# Designing a minibinder for a MaoC-like protein

The target is a bacterial MaoC-like domain-containing protein.

Target sequence: MKQTDQRPGWRDYPQKYWQQVEDGEQLPGLELPIDYKRIVLNAASTWDWFPGHHNPEYARAQGQENIYASTILFHGVVDRLVTDWAGPRAFIVRRGIRMQQSVYPGDTLSAQGQVTRRYRDDAGSALADIEIELRTERGVCVPATVTARLPEQGDVE

Starting binder: DELMERAIARAAELSEKYPDYLDFPFDPDDEGEEGLARATTVVVELFQARRSDPDRPSEMRDDIVEAFELVIRAWRQDL

Predicted complex (target, then binder):
């Protein structure tokens, strides 16, 4: 709940339309501090009790520095980065990530994204491809790609 | 603060009560977020092991439910 009594609904969020997208456009970046709470609550909220997300001894025995964030958290960060930029009527058609480095309590996770192209597919869908990097102090931890479908100006909604 | 200490203390109690269900020792003097992570592990491992053991003690379910609630509340804080 917001403390300011300003509670805009999803219809009040800015919406990006396909015609407004430009090749090379940078998405607004995100920074998220990663602490024990975020890692463990993400595991709880997704019912992902793999021990690496909550058991420090298990994680260290496997060669990890500490408990570490689950893949599900990274999917959520990627989706947030894209939807914050694209607005509530955008649809993520495709998302791919690769796990290169773990993320631990005390890290700051930053996300940056750039539109690589705006195009229509063979079915006529209005699409944008986006390349994304999640990074920590150790460098790139999760390179990712997204294809998003965006509404067009003049569409009936 | 008090929820974190309660959760850690309760996990320590359960680790002593159900030692055969855990693969590693729990240090009752643990504290802070890492201590709470270990407490979470105790509760999760008891929960998972109980599900697969038909001979589990009858009171174990209630112990786990109580401890799970404490651990989650401790992580949440006032939001």
């Amino acid at each position: 709940m917001k403390q300011t009594d300003q509670r805009p609904g999803w219809r009040d969020y800015p919406q990006k339309y396909w015609q407004q997208v430009e090749d090379g456009e940078q998405l607004p970046g995100l920074e998220l501090p990663i602490d024990y709470k975020r890692i463990v609550l993400n595991a709880a909220s997704t019912w992902d009790w793999f021990p690496g997300h909550h058991n420090p001894e298990y994680a260290r025995a496997q060669g990890q520095e500490n408990i570490y964030a689950s893949t599900i958290l990274f999917h959520g960060v990627v989706d947030r980065l894209v939807t914050d930029w694209a607005g509530p009527r955008a649809f993520i058609v495709r998302r791919g990530i690769r796990m290169q480095q773990s993320v631990y309590p005390g890290d700051t996770l930053s996300a940056q994204g750039q539109v690589t192209r705006r195009y229509r597919d063979d079915a006529g869908s209005a699409l944008a491809d986006i390349e994304i990097e999640l990074r920590t102090e150790r460098g790139v931890c999760v390179p990712a790609t997204v294809t998003a479908r965006l509404p067009e100006q003049g569409d009936v909604e | 603060d008090e929820l974190m200490e309660r959760a850690i203390a309760r996990a320590a109690e359960l680790s002593e009560k159900y030692p055969d269900y855990l693969d590693f020792p729990f240090d009752p003097d643990d504290e802070g977020e890492e201590g709470l992570a270990r407490a979470t592990t105790v509760v999760v491992e008891l929960f998972q092991a109980r599900r697969s053991d038909p001979d589990r003690p009858s009171e174990m379910r209630d112990d786990i439910v109580e401890a799970f609630e404490l651990v989650i509340r401790a992580w949440r804080q006032d939001l």

All structures and binding outcomes here are computed predictions, not measurements.

## Helices 2 and 3 of the binder

Q: In what direction, if any, would the binder mutations E33→D and R38→Y move predicted binding?

A: Downward, so the starting sequence remains the best design so far. Binder E33 rests against target Y36, and binder R38 forms a salt bridge with target E57. Tyrosine cannot supply that charge, a possible cause, though the mutant's pose is uncertain.

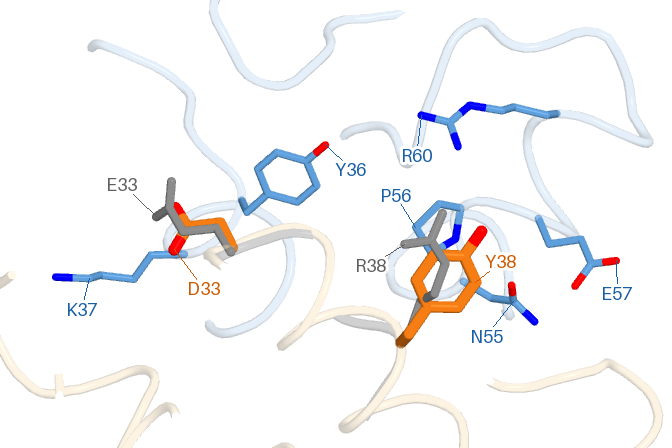
R38→Y and E33→D near target Y36, P56 and E57, with old side chains gray, new ones orange and target residues blue. Each close-up shows one of several predicted models, with close polar atoms joined by dashes; some don't hold up in repeat predictions, and the text doesn't count them.

Q: Where does V44→I with R76→Q stand against the best design so far?

A: Far behind in predicted binding, and without a reliable pose. Binder V44 sits against target W49 and H54, where isoleucine may fit poorly. Binder R76's contact with target L41 could also suffer.

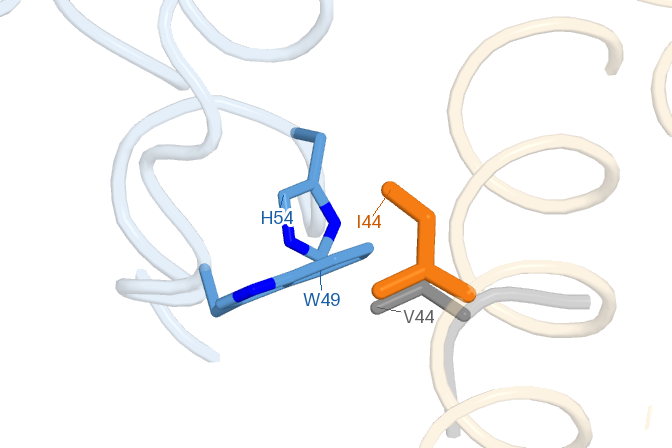
V44→I beside target W49 and H54.

Q: Is binding preserved with F68→E and Q77→M?

A: No, it is predicted to fall sharply. Binder F68 lies against target W47 and W49, while binder Q77 only grazes target K37. No clear pose emerges, but a carboxylate probably suits those tryptophans poorly.

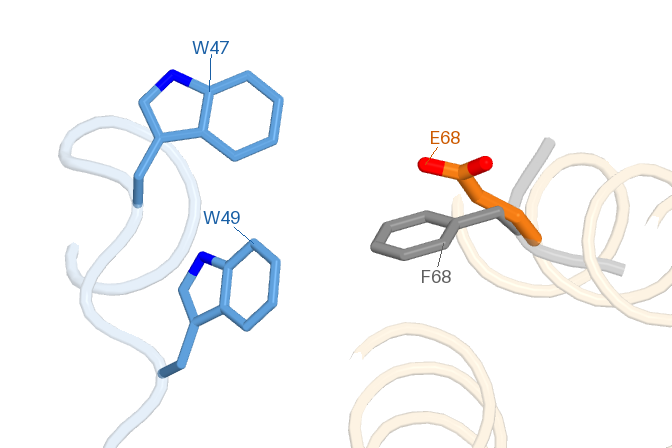
F68→E beside target W47 and W49.

Q: Which way would F24→Y, R38→E and Q77→R move binding?

A: Downward, in a prediction that leaves the pose unsettled. Binder F24 originally touches target N55. Reversing binder R38's charge may turn attraction to target E57 into repulsion.

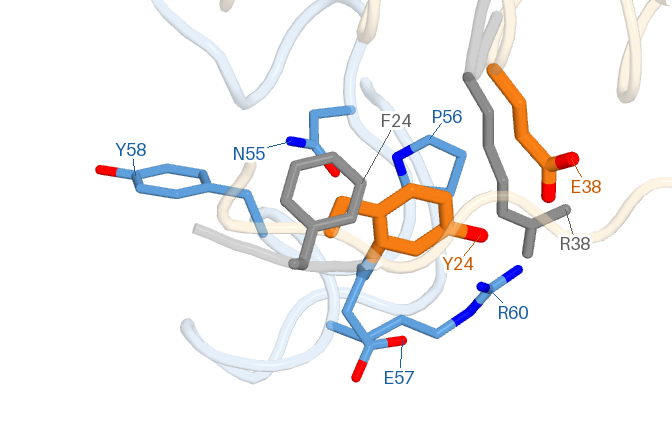
R38→E and F24→Y near target N55, E57 and R60.

Q: How does A37→F with V44→I compare with the best design so far?

A: It is predicted to trail badly. Binder A37 tucks against target Y36 and P56. Both mutations add bulk at existing contacts, suggesting crowding, though there is no dependable pose to check.

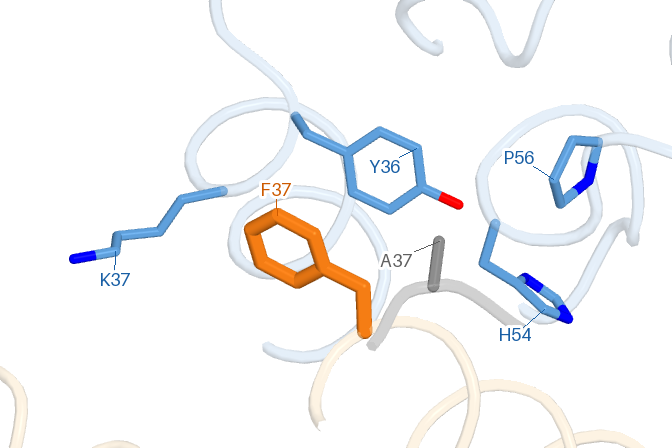
A37→F near target Y36 and P56.

Q: Does binding hold up with R38→Q and L79→V?

A: No, predicted binding drops, and the placement is uncertain. Binder L79 has no consistent contact, so losing binder R38's salt bridge is a plausible cause.

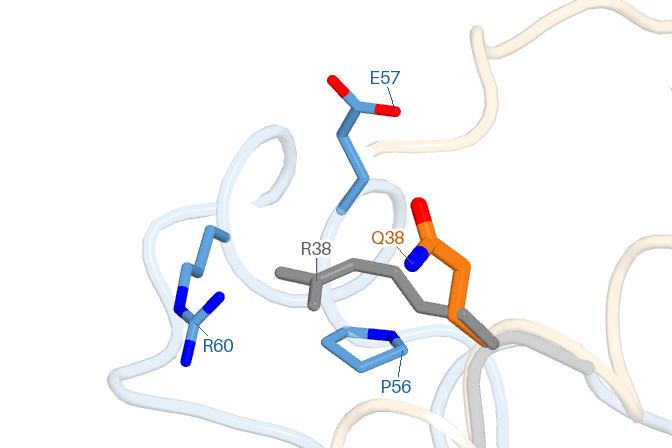
R38→Q near target P56, E57 and R60.

## Around the target's aromatic residues

Q: In what direction would E45→Q and F47→Y move binding?

A: Upward in the prediction, and both are carried forward. Binder position 45 still just brushes target N55, and position 47 still presses a ring against target W47. The pair removes a charge and adds a hydroxyl, but these unchanged contacts don't explain the gain.

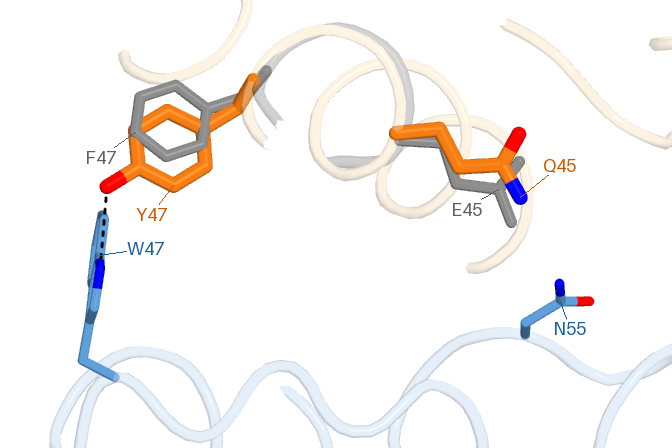
F47→Y and E45→Q with target W47 and N55.

Q: Where does R38→N with T41→N stand against the best design so far?

A: Far behind in modelled binding, with no trustworthy pose. Binder T41 hydrogen-bonds to the backbone and side chain of target H54. Asparagine may miss that geometry, compounding the loss of binder R38's charge.

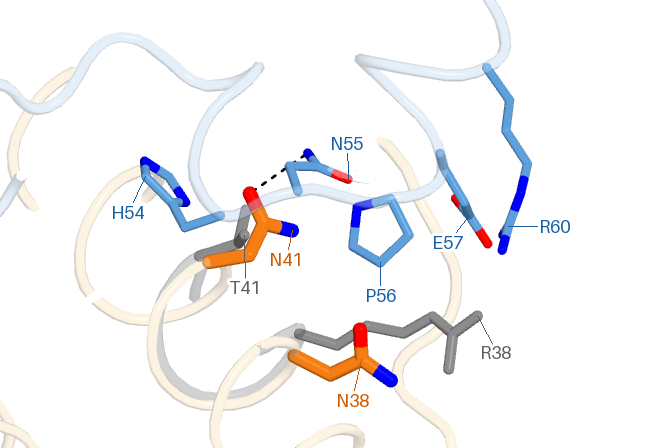
T41→N and R38→N near target H54, N55 and E57.

Q: Is binding preserved with F68→L and R76→L?

A: No, predicted binding is greatly reduced. Binder L76 keeps the contact with target L41, but binder L68 loses phenylalanine's hold on target W49. That position may need a ring's reach.

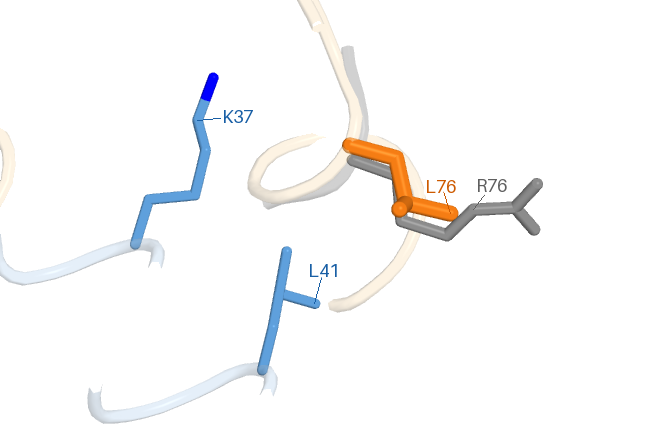
R76→L beside target K37 and L41.

Q: Which way would F24→R and E34→D shift binding?

A: Steeply downward, by prediction. Binder F24 has no steady contact by now, whereas binder E34 hydrogen-bonds to target Y36 and forms a salt bridge with target R60. The shorter aspartate may not reach both, although its pose is unresolved.

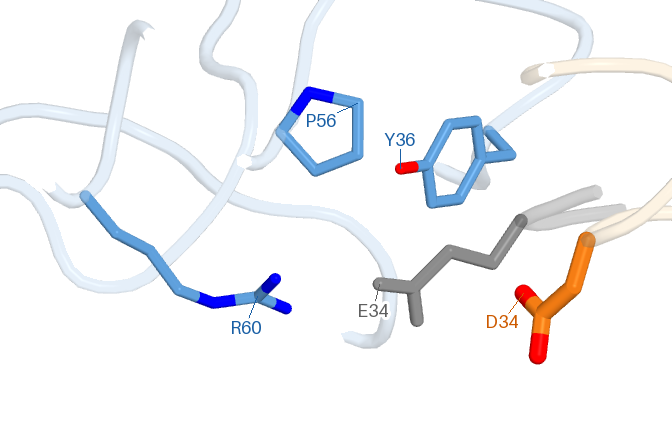
E34→D near target Y36, P56 and R60.

## Along the target's helices

Q: Where does G32→T with I72→M rank against the best design so far?

A: Far ahead in predicted binding, and both are kept. Binder I72 barely reaches target A44, while the longer, flexible methionine settles against it. That nonpolar contact may help, but binder T32 could contribute too, despite making no steady contact.

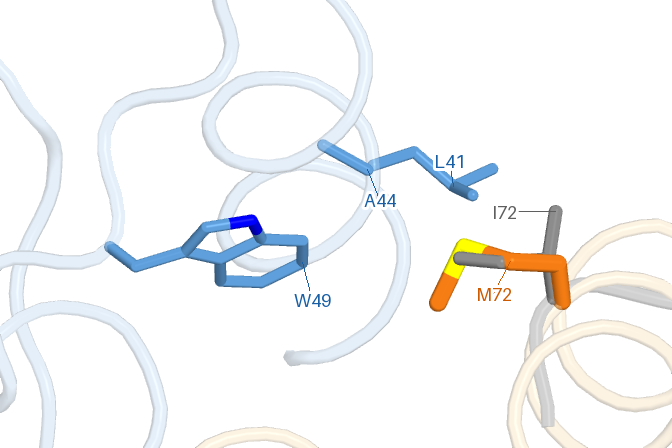
I72→M near target L41, A44 and W49.

Q: Is binding maintained with R38→E and F68→Y?

A: No, it is expected to weaken. Binder E38 still touches target P56 but loses the salt bridge to target E57. Binder Y68 keeps target W49 and adds W47, apparently without compensating.

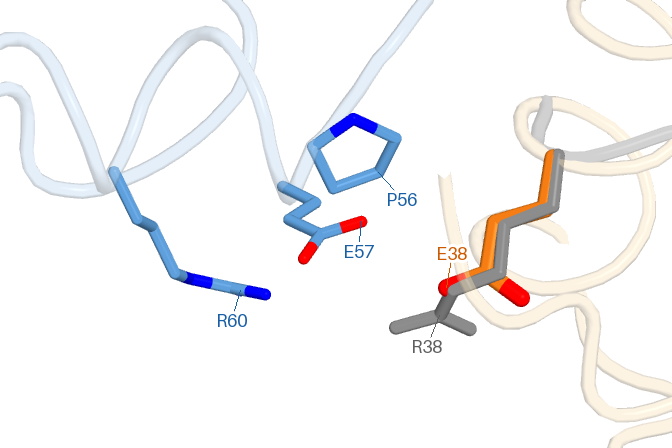
R38→E near target P56, E57 and R60.

Q: In what direction would E33→M, A37→Q and R38→H move binding?

A: Far downward in the model, with no convincing pose. The original residues cover target Y36, P56 and E57. Glutamine may crowd alanine's spot, and mostly neutral histidine is a poor substitute for arginine's charge.

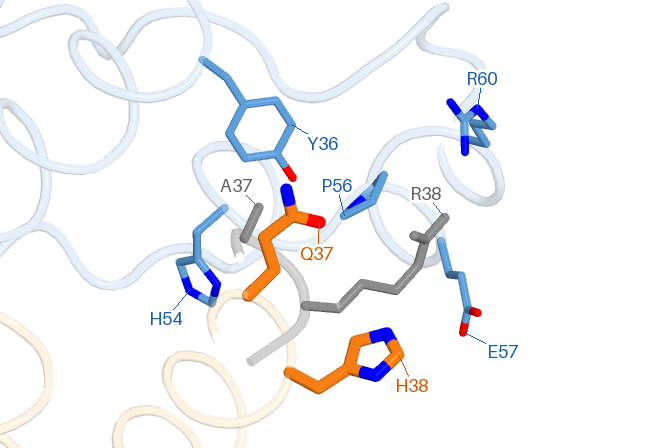
R38→H and A37→Q near target Y36, P56 and E57.

Q: How does the mutant with R56→L, Q77→L and L79→V compare with the best design so far?

A: It comes out ahead in predicted binding, and all three stay. Binder positions 56 and 77 lack steady contacts before and after, but binder V79 and R76 gain backbone hydrogen bonds to target K37. The binder's tail may sit more favorably, though no single mutation can be credited.

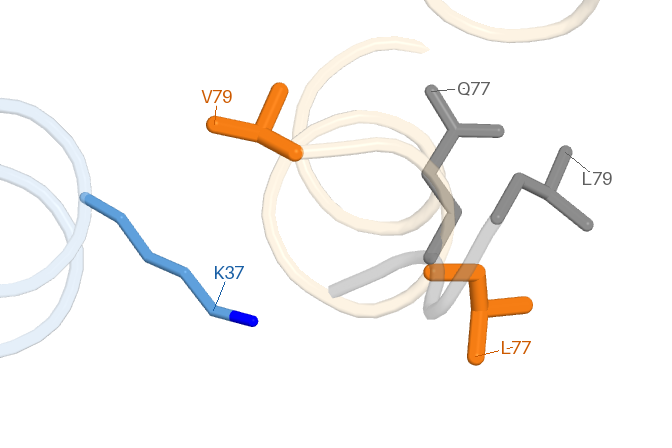
L79→V and Q77→L near target K37, with the old binder laid onto the new pose.

Q: Is binding preserved with V44→L, W75→Y and R76→K?

A: No, predicted binding falls steeply, and the pose is unclear. Binder W75 spans target Y36, K37, V40 and L41, a surface tyrosine may be too small to cover. Leucine may also fit poorly against target W49 and H54.

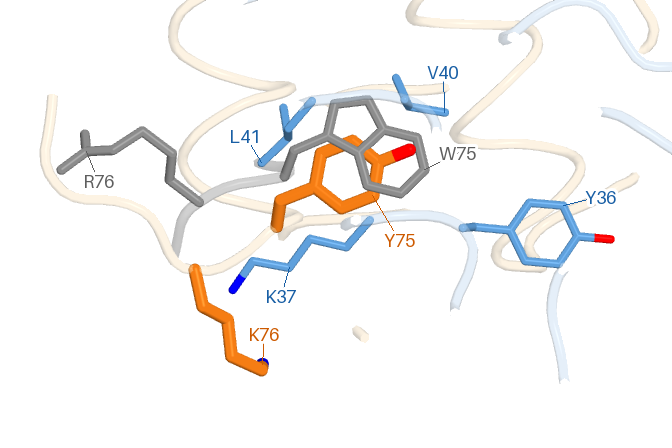
W75→Y and R76→K near target Y36, K37, V40 and L41.

Q: Which way would R38→M and V44→A move binding?

A: Sharply downward, as modelled. Binder M38 touches target P56 and E57 without a salt bridge, and binder A44 keeps target W49 but loses H54. Binder E34 also loses its hydrogen bond to target Y36. These losses probably add up.

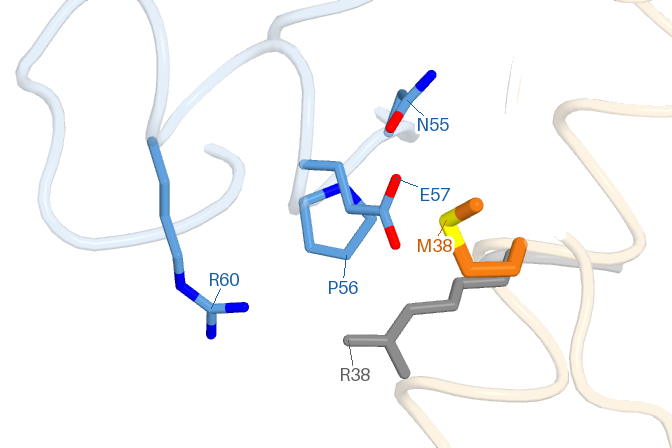
R38→M near target P56, E57 and R60.

Q: Where does the mutant with E33→Y, E34→A and R38→Y stand against the best design so far?

A: Far behind in predicted binding. It cannot be placed reliably, but it lacks the charges that pair with target R60 and E57 and the side chain that hydrogen-bonds to target Y36, all likely costs.

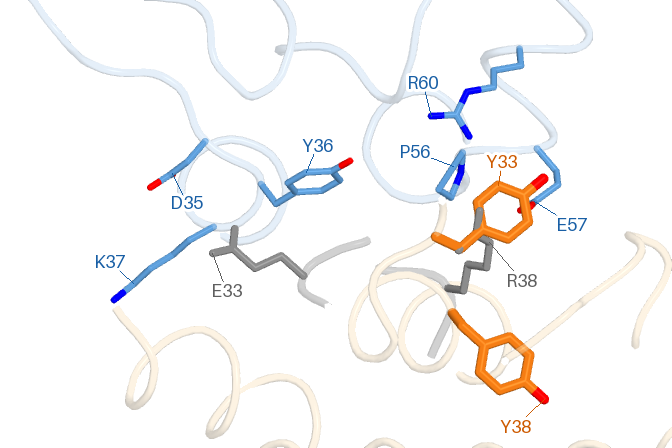
E33→Y and R38→Y near target Y36, E57 and R60, with the mutant laid onto the earlier design's pose.

## What this target wants from a binder

The best design overall carries G32→T, E45→Q, F47→Y, R56→L, I72→M, Q77→L and L79→V. Its predicted binding is far better than the start's, and its interface is modelled with confidence.

Final binder: DELMERAIARAAELSEKYPDYLDFPFDPDDETEEGLARATTVVVQLYQARRSDPDLPSEMRDDIVEAFELVMRAWRLDV

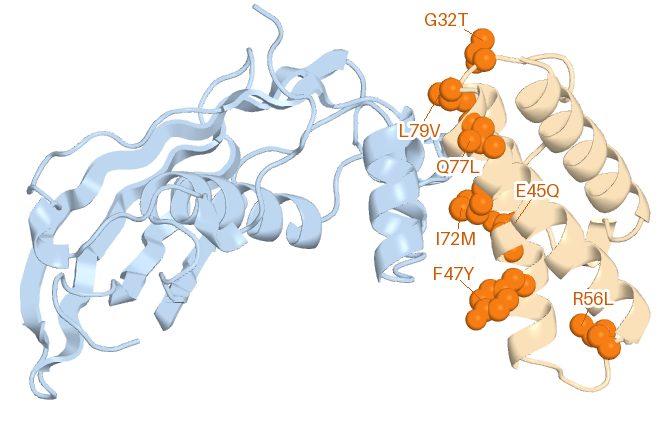
The final complex, with the target pale blue, the binder pale orange and side chains that differ from the start as orange spheres.

Mutations always come in groups here, so each position's preference is an inference. On binder helix 2, the predictions favor glutamate at 34 for target Y36 and R60, arginine at 38 for target E57, and threonine at 41 for hydrogen bonds to target H54 and the N55 backbone. They favor compact nonpolar side chains nearby: alanine at 37 and valine at 44. Tyrosine suits binder position 47, and in the final model it hydrogen-bonds to target W47.

On binder helix 3, they favor phenylalanine at 68 against target W49 and tryptophan's broad ring at 75, followed by a tail that makes backbone hydrogen bonds to target K37. Binder M72 arrives with a large gain, although its contact with target A44 is not among the final model's main ones.

The predictions argue against removing or reversing binder R38's charge, shortening E34, enlarging A37, replacing T41, resizing V44 either way, or shrinking the rings at 68 and 75. Every mutant that improves leaves those binder residues intact.